Editing a nanobody against a phytoplasma DUF2963 protein

Target, a DUF2963 domain-containing protein from Candidatus Phytoplasma solani (possibly a single domain of it): MVRPLKTINNQRRIKKMQKAKEYQTINYQSDGKTINFIEEFDPSTDKPVKTTFYQSDGTTVDYISEFDPSTRKIVKVTNFQQDGTTVDSISDFDPSTGKKVKTINYRSDGTIIDIFNF

Starting nanobody: QVQLVESGGGLVQAGGSLRLACIASGRSLSRFAMAWFRQAPGKEREFVAAIRRFGELVYYGESVKGRFTISRDNAKNTVYLQMNRLKPEDTAVYFCAADDFLPPYFLSDSFIDFWGQGTQVTVSS

Computed backbone of the complex, before any changes:
Amino acid sequence: MVRPLKTINNQRRIKKMQKAKEYQTINYQSDGKTINFIEEFDPSTDKPVKTTFYQSDGTTVDYISEFDPSTRKIVKVTNFQQDGTTVDSISDFDPSTGKKVKTINYRSDGTIIDIFNF
Amino acid sequence: QVQLVESGGGLVQAGGSLRLACIASGRSLSRFAMAWFRQAPGKEREFVAAIRRFGELVYYGESVKGRFTISRDNAKNTVYLQMNRLKPEDTAVYFCAADDFLPPYFLSDSFIDFWGQGTQVTVSS
């Protein structure tokens, strides 16, 4: 286990009541100020649907994880290049097993470098 | 594909230090989050440390925090683990790992795409 088991629980509630259509929680880096990641929740199920991870500056996107709302397993990860906007790769996951099934790697111009099937 | 080869393991007395290196070939490490795991005999593999693809975001297992330091040198395609104040409990095979993402609070070995073969670290009392 890389992280404190309680990180999600303690910070998950901060902004939940302020956004009626979607809930989100902000998890901070060790300085307590710089954003590490933001989780978004389905308000009807209170389950995560999307987590956006930031680079060390707390503002530039590193990658985004998306979850299946019924199984709650990861289904997609989008990695961005260092600019935080250009797609570097997209990985798809089997929603029943949570295992990676395919990764498409991209050049900076959006063309495909390769496709890796697992 | 990426191939990972660890080095720097060995026998050291308690209180000593070792520096592990993991050299990648086949693909640039700059596209991967990198981690170290370890496995003692008869135990499950446990997370030691991780470093994200960009910046200096690092994560440590509780038992090594403050004693171990993970770092990367993308120009040399290498990730390091500096292990200080070693204890007999640190005795294990240490594995380098790579994945295209590595969520910091779900670092289990089930997400890891690529593994090294491991390097033995033995800490005598």

The site lies mostly on target strands, with aromatic residues (Phe37, Phe53, Tyr63, Phe93), acidic ones (Glu39, Asp62, Asp88) and adjoining loops bearing Gln55, Ser56 and Lys100. The nanobody meets it mainly through CDR2 and CDR3. Numbering is sequential along each chain, rather than by an antibody scheme. All structures and outcomes are computed, and experiments might show otherwise. Each round edits the parent, the best design so far.

Round 1. Predicted affinity after Phe101Met/Pro104Arg, both in CDR3, stands below the parent's. Met101 keeps target Ile74, Val77 and Phe93 but loses Tyr63. Arg104 gives up target Phe37 while gaining a salt bridge to Glu39 and a hydrogen bond to Thr51. These polar gains apparently fail to repay the loss of the two rings.

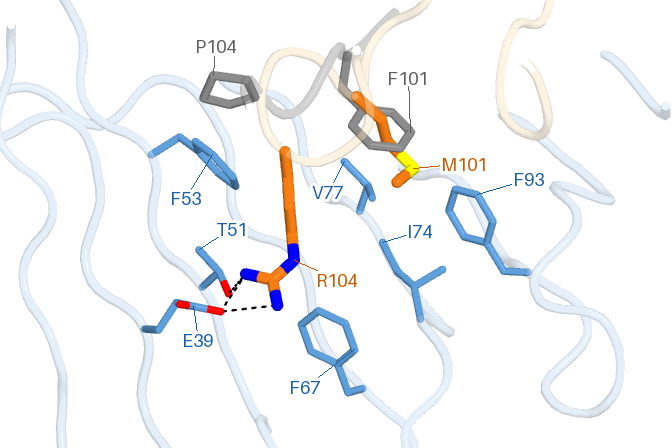
Phe101Met/Pro104Arg near target Glu39, Phe53, Val77 and Phe93, with old side chains gray, new ones orange and target residues blue. The close-ups each come from a single predicted structure, whose polar contacts are dashed; the text counts only contacts that most of the models share.

Round 2. Glu56Gly/Leu57Ile/Tyr105Phe is called better in the prediction. In CDR2, position 56 still only grazes target Ser56, and Ile57 inherits leucine's contacts with target Gln29 and Ser56. In CDR3, Phe105 stays against target Phe37 and now packs on Glu39 instead of hydrogen bonding to it. The contacts do not explain the gain. All three edits carry forward.

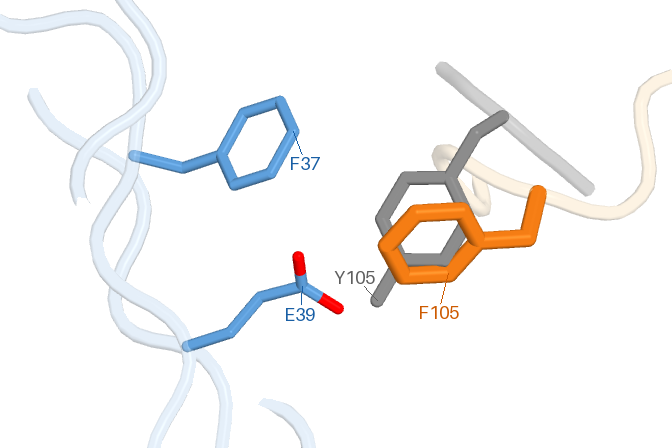
Tyr105Phe beside target Phe37 and Glu39, with the old binder laid onto the new pose.

Round 3. Against the parent, the Arg53Tyr/Leu102Ile variant's predicted hold is far looser, and no reliable pose emerges. In the parent, CDR2 Arg53 forms salt bridges with target Asp62 and Asp88 and hydrogen bonds to the backbone of Asp62 and Phe80. CDR3 Leu102 bonds to target Tyr63 through its backbone. Losing the charge between two acids is the likelier problem.

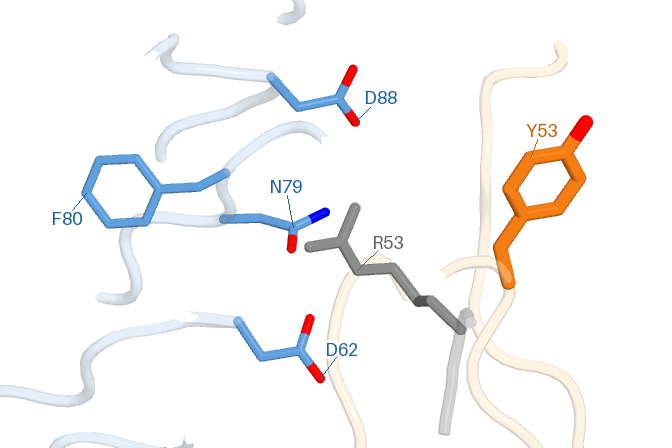
Arg53Tyr with target Asp62, Asn79, Phe80 and Asp88.

Round 4. In the modelled complex, Arg31Lys/Phe111Gly binds more favorably than the parent. CDR1 Lys31 preserves the salt bridge to target Asp88 and also packs against it. CDR3 Phe111 only brushes target Ile74 and Gly98, so glycine sacrifices little. Neither edit can be credited alone, and both are kept.

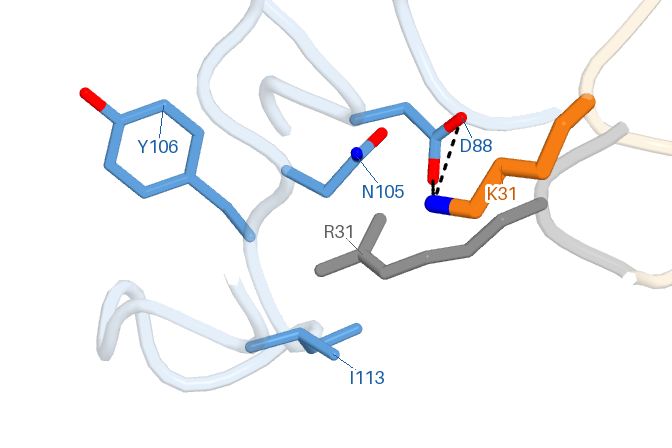
Arg31Lys near target Asp88, Asn105, Tyr106 and Ile113.

Round 5. With Val58Ile/Phe106Tyr/Phe114Met, the predicted verdict is impairment. Binder positions 58 and 106 have no lasting contact before or after, but CDR3 Met114 drops phenylalanine's packing on target Phe116. The pose shifts, and binder Gln1 also leaves Phe116 while Arg27 loses its salt bridge to target Asp114. Loosening this edge plausibly outweighs a new hydrogen bond from binder Tyr59 to target Asn36.

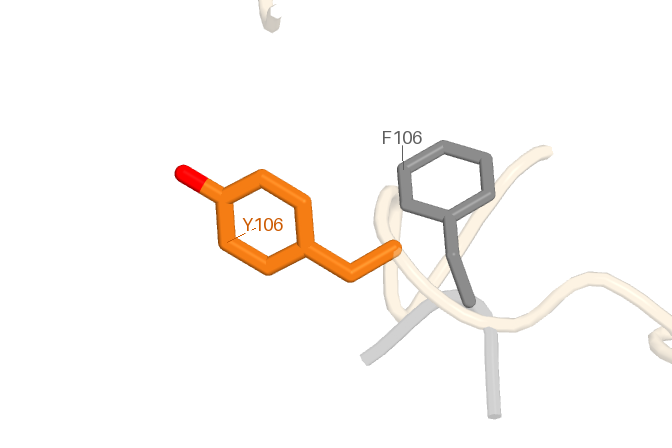
Phe106Tyr, with the old binder laid onto the new pose and no target residue close enough to draw.

Round 6. Adding Tyr59His/Asp100Leu/Phe106Tyr is expected to weaken binding. CDR3 Leu100 keeps the backbone bond to target Asn79 and touches Thr103, but cannot reproduce aspartate's hydrogen bond to Ser91 or salt bridge to Lys100. The binder shifts, losing packing on target Phe116 and Phe118. The other edited positions make little or no contact, so the lost acid is the main suspect.

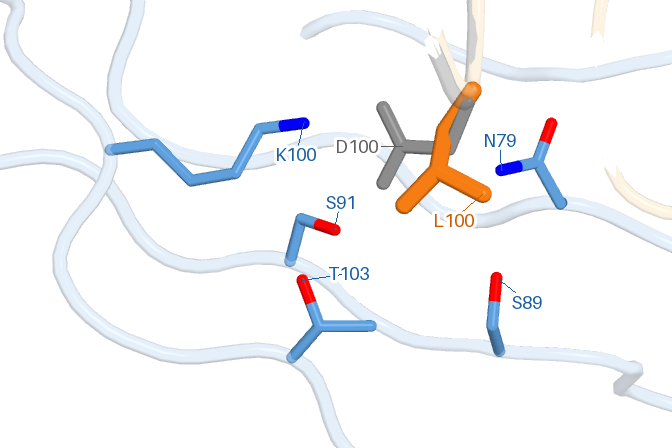
Asp100Leu among target Asn79, Ser91, Lys100 and Thr103.

Round 7. Computed affinity after Pro104Lys falls below the parent's. This CDR3 position trades packing on target Phe53 for Phe37, and binder Arg52 loses contact with target Tyr63. Proline probably holds the loop in a shape suited to this aromatic patch, which neither lysine nor the earlier arginine would enforce.

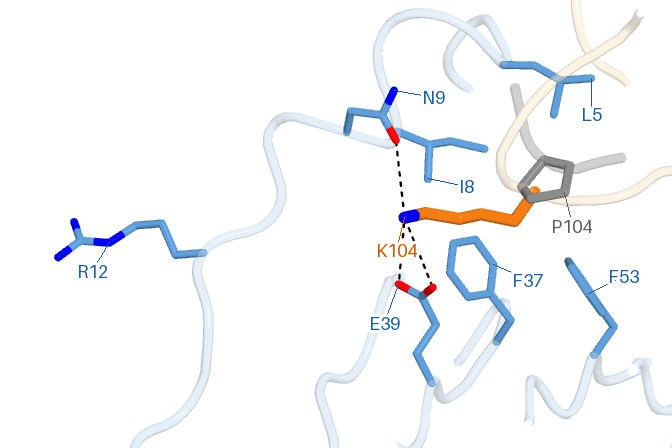
Pro104Lys near target Phe37, Glu39 and Phe53.

Round 8. For Arg27His/Phe54Ile/Leu102Val, the computed call is far worse. CDR1 His27 exchanges the salt bridge to target Asp114 for packing on Phe116, which binder Phe114 leaves. In CDR2, Phe54 spans target Gln55, Asp62, Gln81 and Gln82, whereas isoleucine reaches only Gln55. Val102 retains the backbone bond to target Tyr63. The lost ring and lost charge may both contribute.

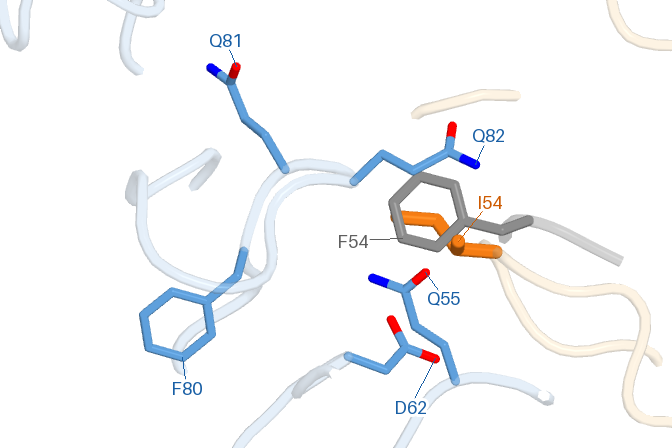
Phe54Ile near target Gln55, Asp62, Gln81 and Gln82.

Round 9. The Arg53His/Phe54His/Ser108Met variant's modelled hold is much looser than the parent's. His53 still bonds to target Asn79 but forms no salt bridge with Asp62 or Asp88. His54 bonds to the target Phe80 backbone, yet keeps only Gln81 of its former packing partners. CDR3 position 108 stays out of contact, and the pose moves. Histidine, short and mostly neutral, seems a poor substitute for arginine here.

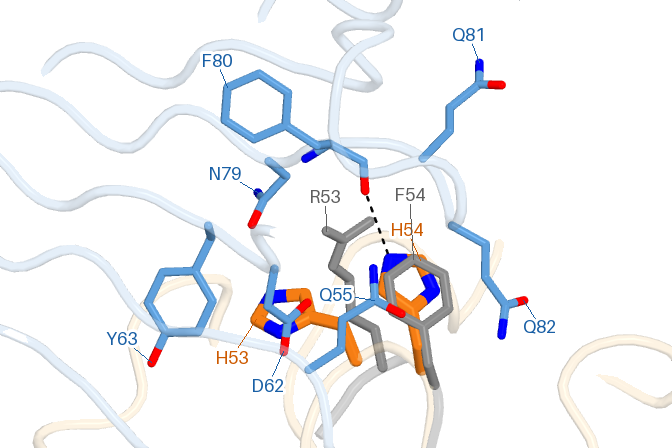
Arg53His/Phe54His near target Asp62, Tyr63, Asn79, Phe80 and Gln81.

Round 10. In the computed complex, Phe101Tyr/Pro104Phe binds less favorably than the parent. Tyr101 preserves the packing on target Tyr63, Ile74, Val77 and Phe93. Phe104, however, leaves target Phe53 and merely grazes Leu5. The pose shifts and binder Leu102 loses its backbone bond to Tyr63, again suggesting that proline shapes the loop.

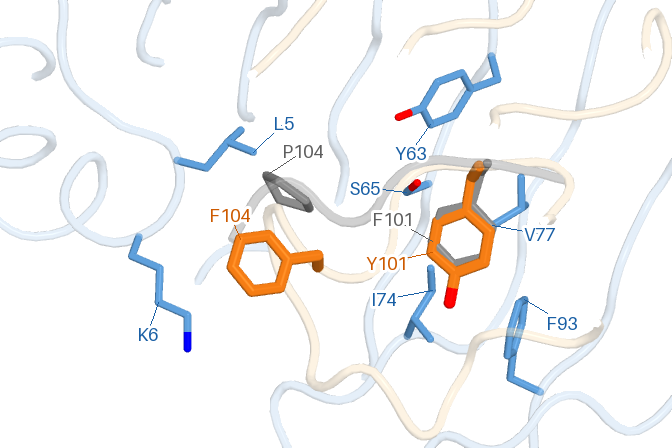
Phe101Tyr/Pro104Phe with target Leu5, Tyr63, Ile74, Val77 and Phe93.

Round 11. With Phe101Tyr/Phe105His/Asp113Phe, all in CDR3, the predicted verdict is essentially no change, and the parent stays. Tyr101 again keeps its partners, and binder position 105 has no steady contact either way. In a shifted pose, Phe113 gives up the salt bridge to target Lys100, keeps Phe118 and adds Phe116. Aromatic packing may offset the lost charge pair.

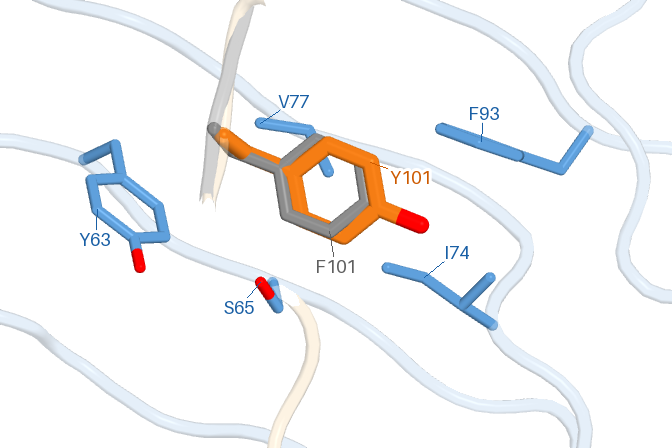
Phe101Tyr against target Tyr63, Ile74, Val77 and Phe93.

Round 12. Adding Arg27His/Arg52Thr/Asp99Trp is predicted to make binding far weaker. CDR2 Arg52 pairs with target Asp62, hydrogen bonds to Asn36 and the Tyr54 backbone, and lies against Phe53 and Tyr63. Threonine only skims Asp62 and Tyr63. His27 and Trp99 lose salt bridges to target Asp114 and Lys100, respectively, and the pose shifts. The blame cannot be apportioned.

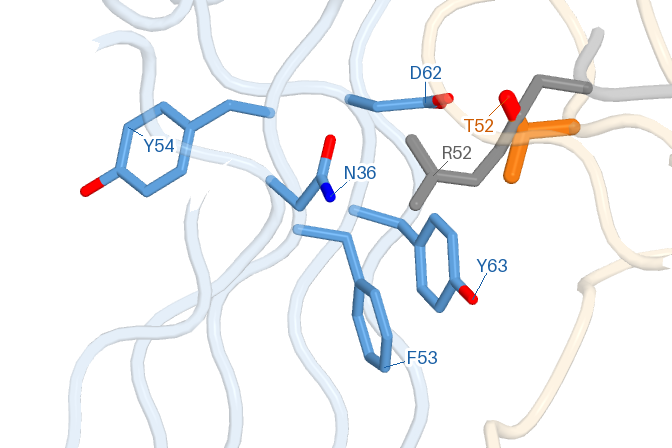
Arg52Thr among target Asn36, Phe53, Tyr54, Asp62 and Tyr63.

Round 13. Predicted affinity after Arg53Tyr alone stands far below the parent's, again without a dependable pose. This edit could therefore account for round 3 by itself. The target's Asp62 and Asp88 appear to need a long, positive side chain, which neither tyrosine nor histidine supplies.

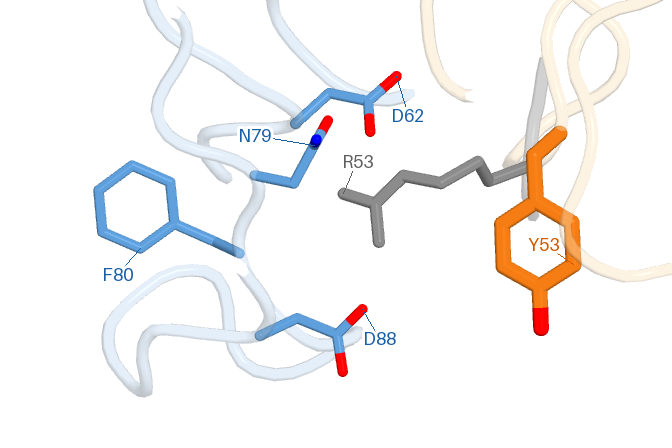
Arg53Tyr as a single edit, with target Asp62, Asn79, Phe80 and Asp88.

Round 14. Arg52Ala/Phe105Gln/Leu107Pro draws a predicted call of worse. Ala52 loses arginine's network and hardly reaches target Asp62, while the edited CDR3 positions remain out of contact. As in round 12, the pose shifts and binder Ile57 moves from target Ser56 to Asn36 and Phe53. Filling the vacated space apparently does not replace the arginine.

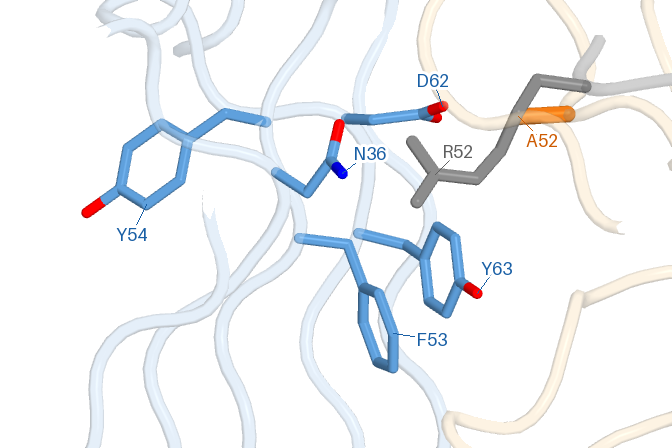
Arg52Ala among target Asn36, Phe53, Tyr54, Asp62 and Tyr63.

Round 15. The Asp99Asn variant's predicted hold is firmer than the parent's. This CDR3 residue loses its salt bridge to target Lys100, while binder Tyr59 gains a hydrogen bond to target Asn36. Binder Asp100 and Asp113 already pair with that lysine, so another acid may be surplus, although the contacts do not settle the cause. The edit carries forward.

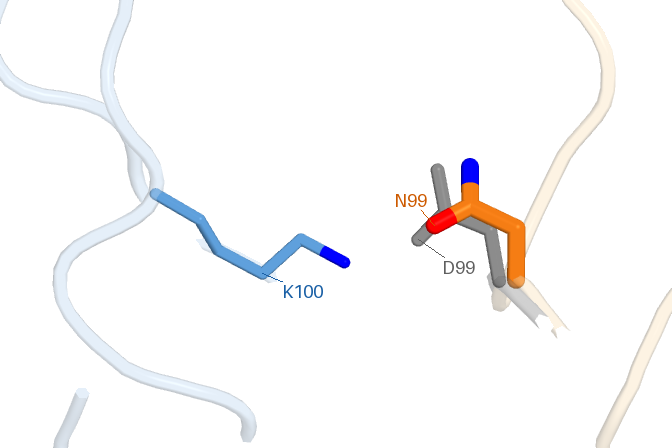
Asp99Asn beside target Lys100.

Round 16. In the modelled complex, Ile57Ala binds far less favorably than the parent. Alanine gives up the packing on target Gln29 and Ser56 and only brushes Asn36, and binder Tyr59 loses its bond to Asn36. A methyl group seems too small to bridge these target loops.

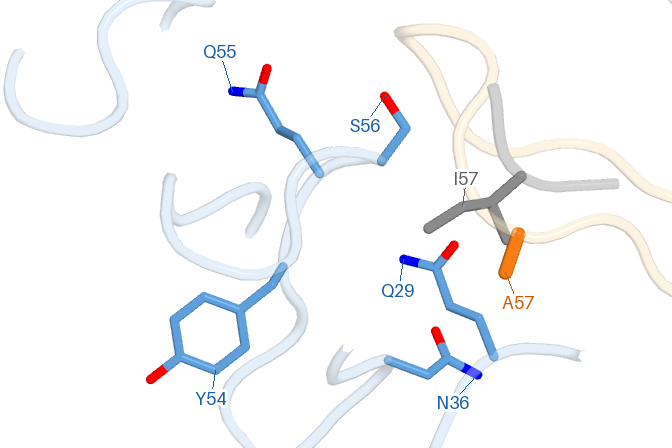
Ile57Ala near target Gln29, Asn36 and Ser56.

Round 17. With Ser28Pro, the computed verdict is no real change. Neither residue makes steady target contact from this CDR1 position. Binder Asn99 picks up a hydrogen bond to target Lys100 without evident benefit, and the edit is not kept.

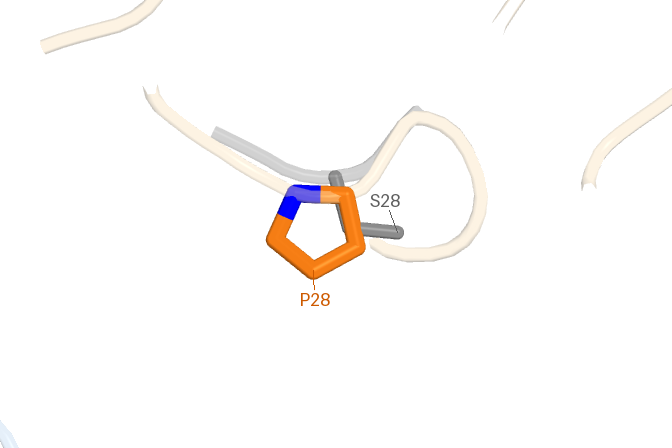
Ser28Pro, with no target residue close enough to draw.

Round 18. Adding Lys31Arg/Ile57Phe/Pro103Asn is expected to weaken binding. Arg31 keeps target Asp88 and Asn105, Phe57 adds target Gln55, and CDR3 Asn103 grazes target Ile74 instead of Phe53. Elsewhere, binder Arg52, Tyr59 and Pro104 lose contact with target Tyr63, Asn36 and Phe37, respectively. Extra bulk or a more flexible loop may disturb these neighbors.

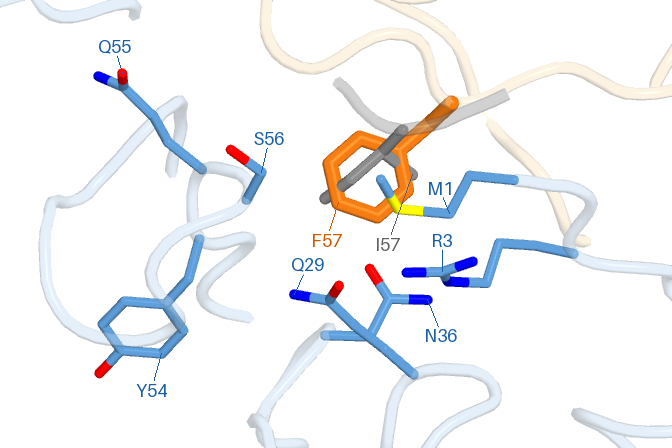
Ile57Phe near target Gln29, Gln55 and Ser56.

The best design is the round 15 variant, carrying Arg31Lys/Glu56Gly/Leu57Ile/Asp99Asn/Tyr105Phe/Phe111Gly. It is predicted to bind far better than the start, with a confidently modelled interface.

Final sequence: QVQLVESGGGLVQAGGSLRLACIASGRSLSKFAMAWFRQAPGKEREFVAAIRRFGGIVYYGESVKGRFTISRDNAKNTVYLQMNRLKPEDTAVYFCAANDFLPPFFLSDSGIDFWGQGTQVTVSS

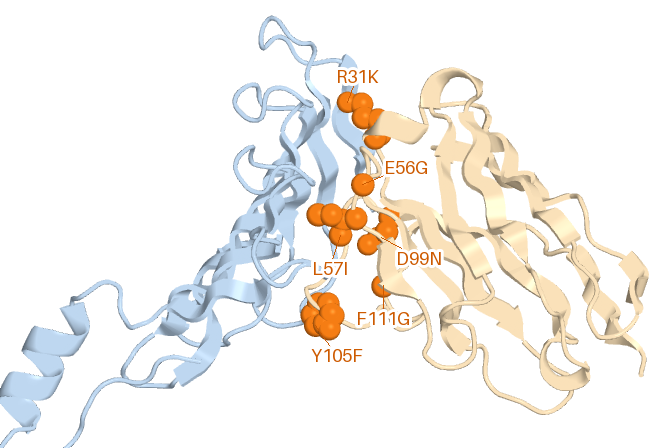
The final complex, with the target pale blue, the binder pale orange and side chains that differ from the start as orange spheres.

Against this target, the predictions favor positive side chains facing the acids: binder Arg53 between target Asp62 and Asp88, Arg52 at Asp62, Lys31 at Asp88 and Arg27 at Asp114. For packing, they favor binder Phe54 against the glutamine-bearing loops, isoleucine at 57, an aromatic ring at 101 over target Tyr63, Ile74, Val77 and Phe93, and Pro104 against target Phe37 and Phe53. Near target Lys100, they prefer an acid at binder position 100 but neutral asparagine at 99.

Single edits give the clearest predicted warnings: avoid tyrosine at 53, alanine at 57 and lysine at 104. Combined edits also argue, less directly, against shortening Arg52, replacing Phe54 or putting a hydrophobic residue in place of Asp100.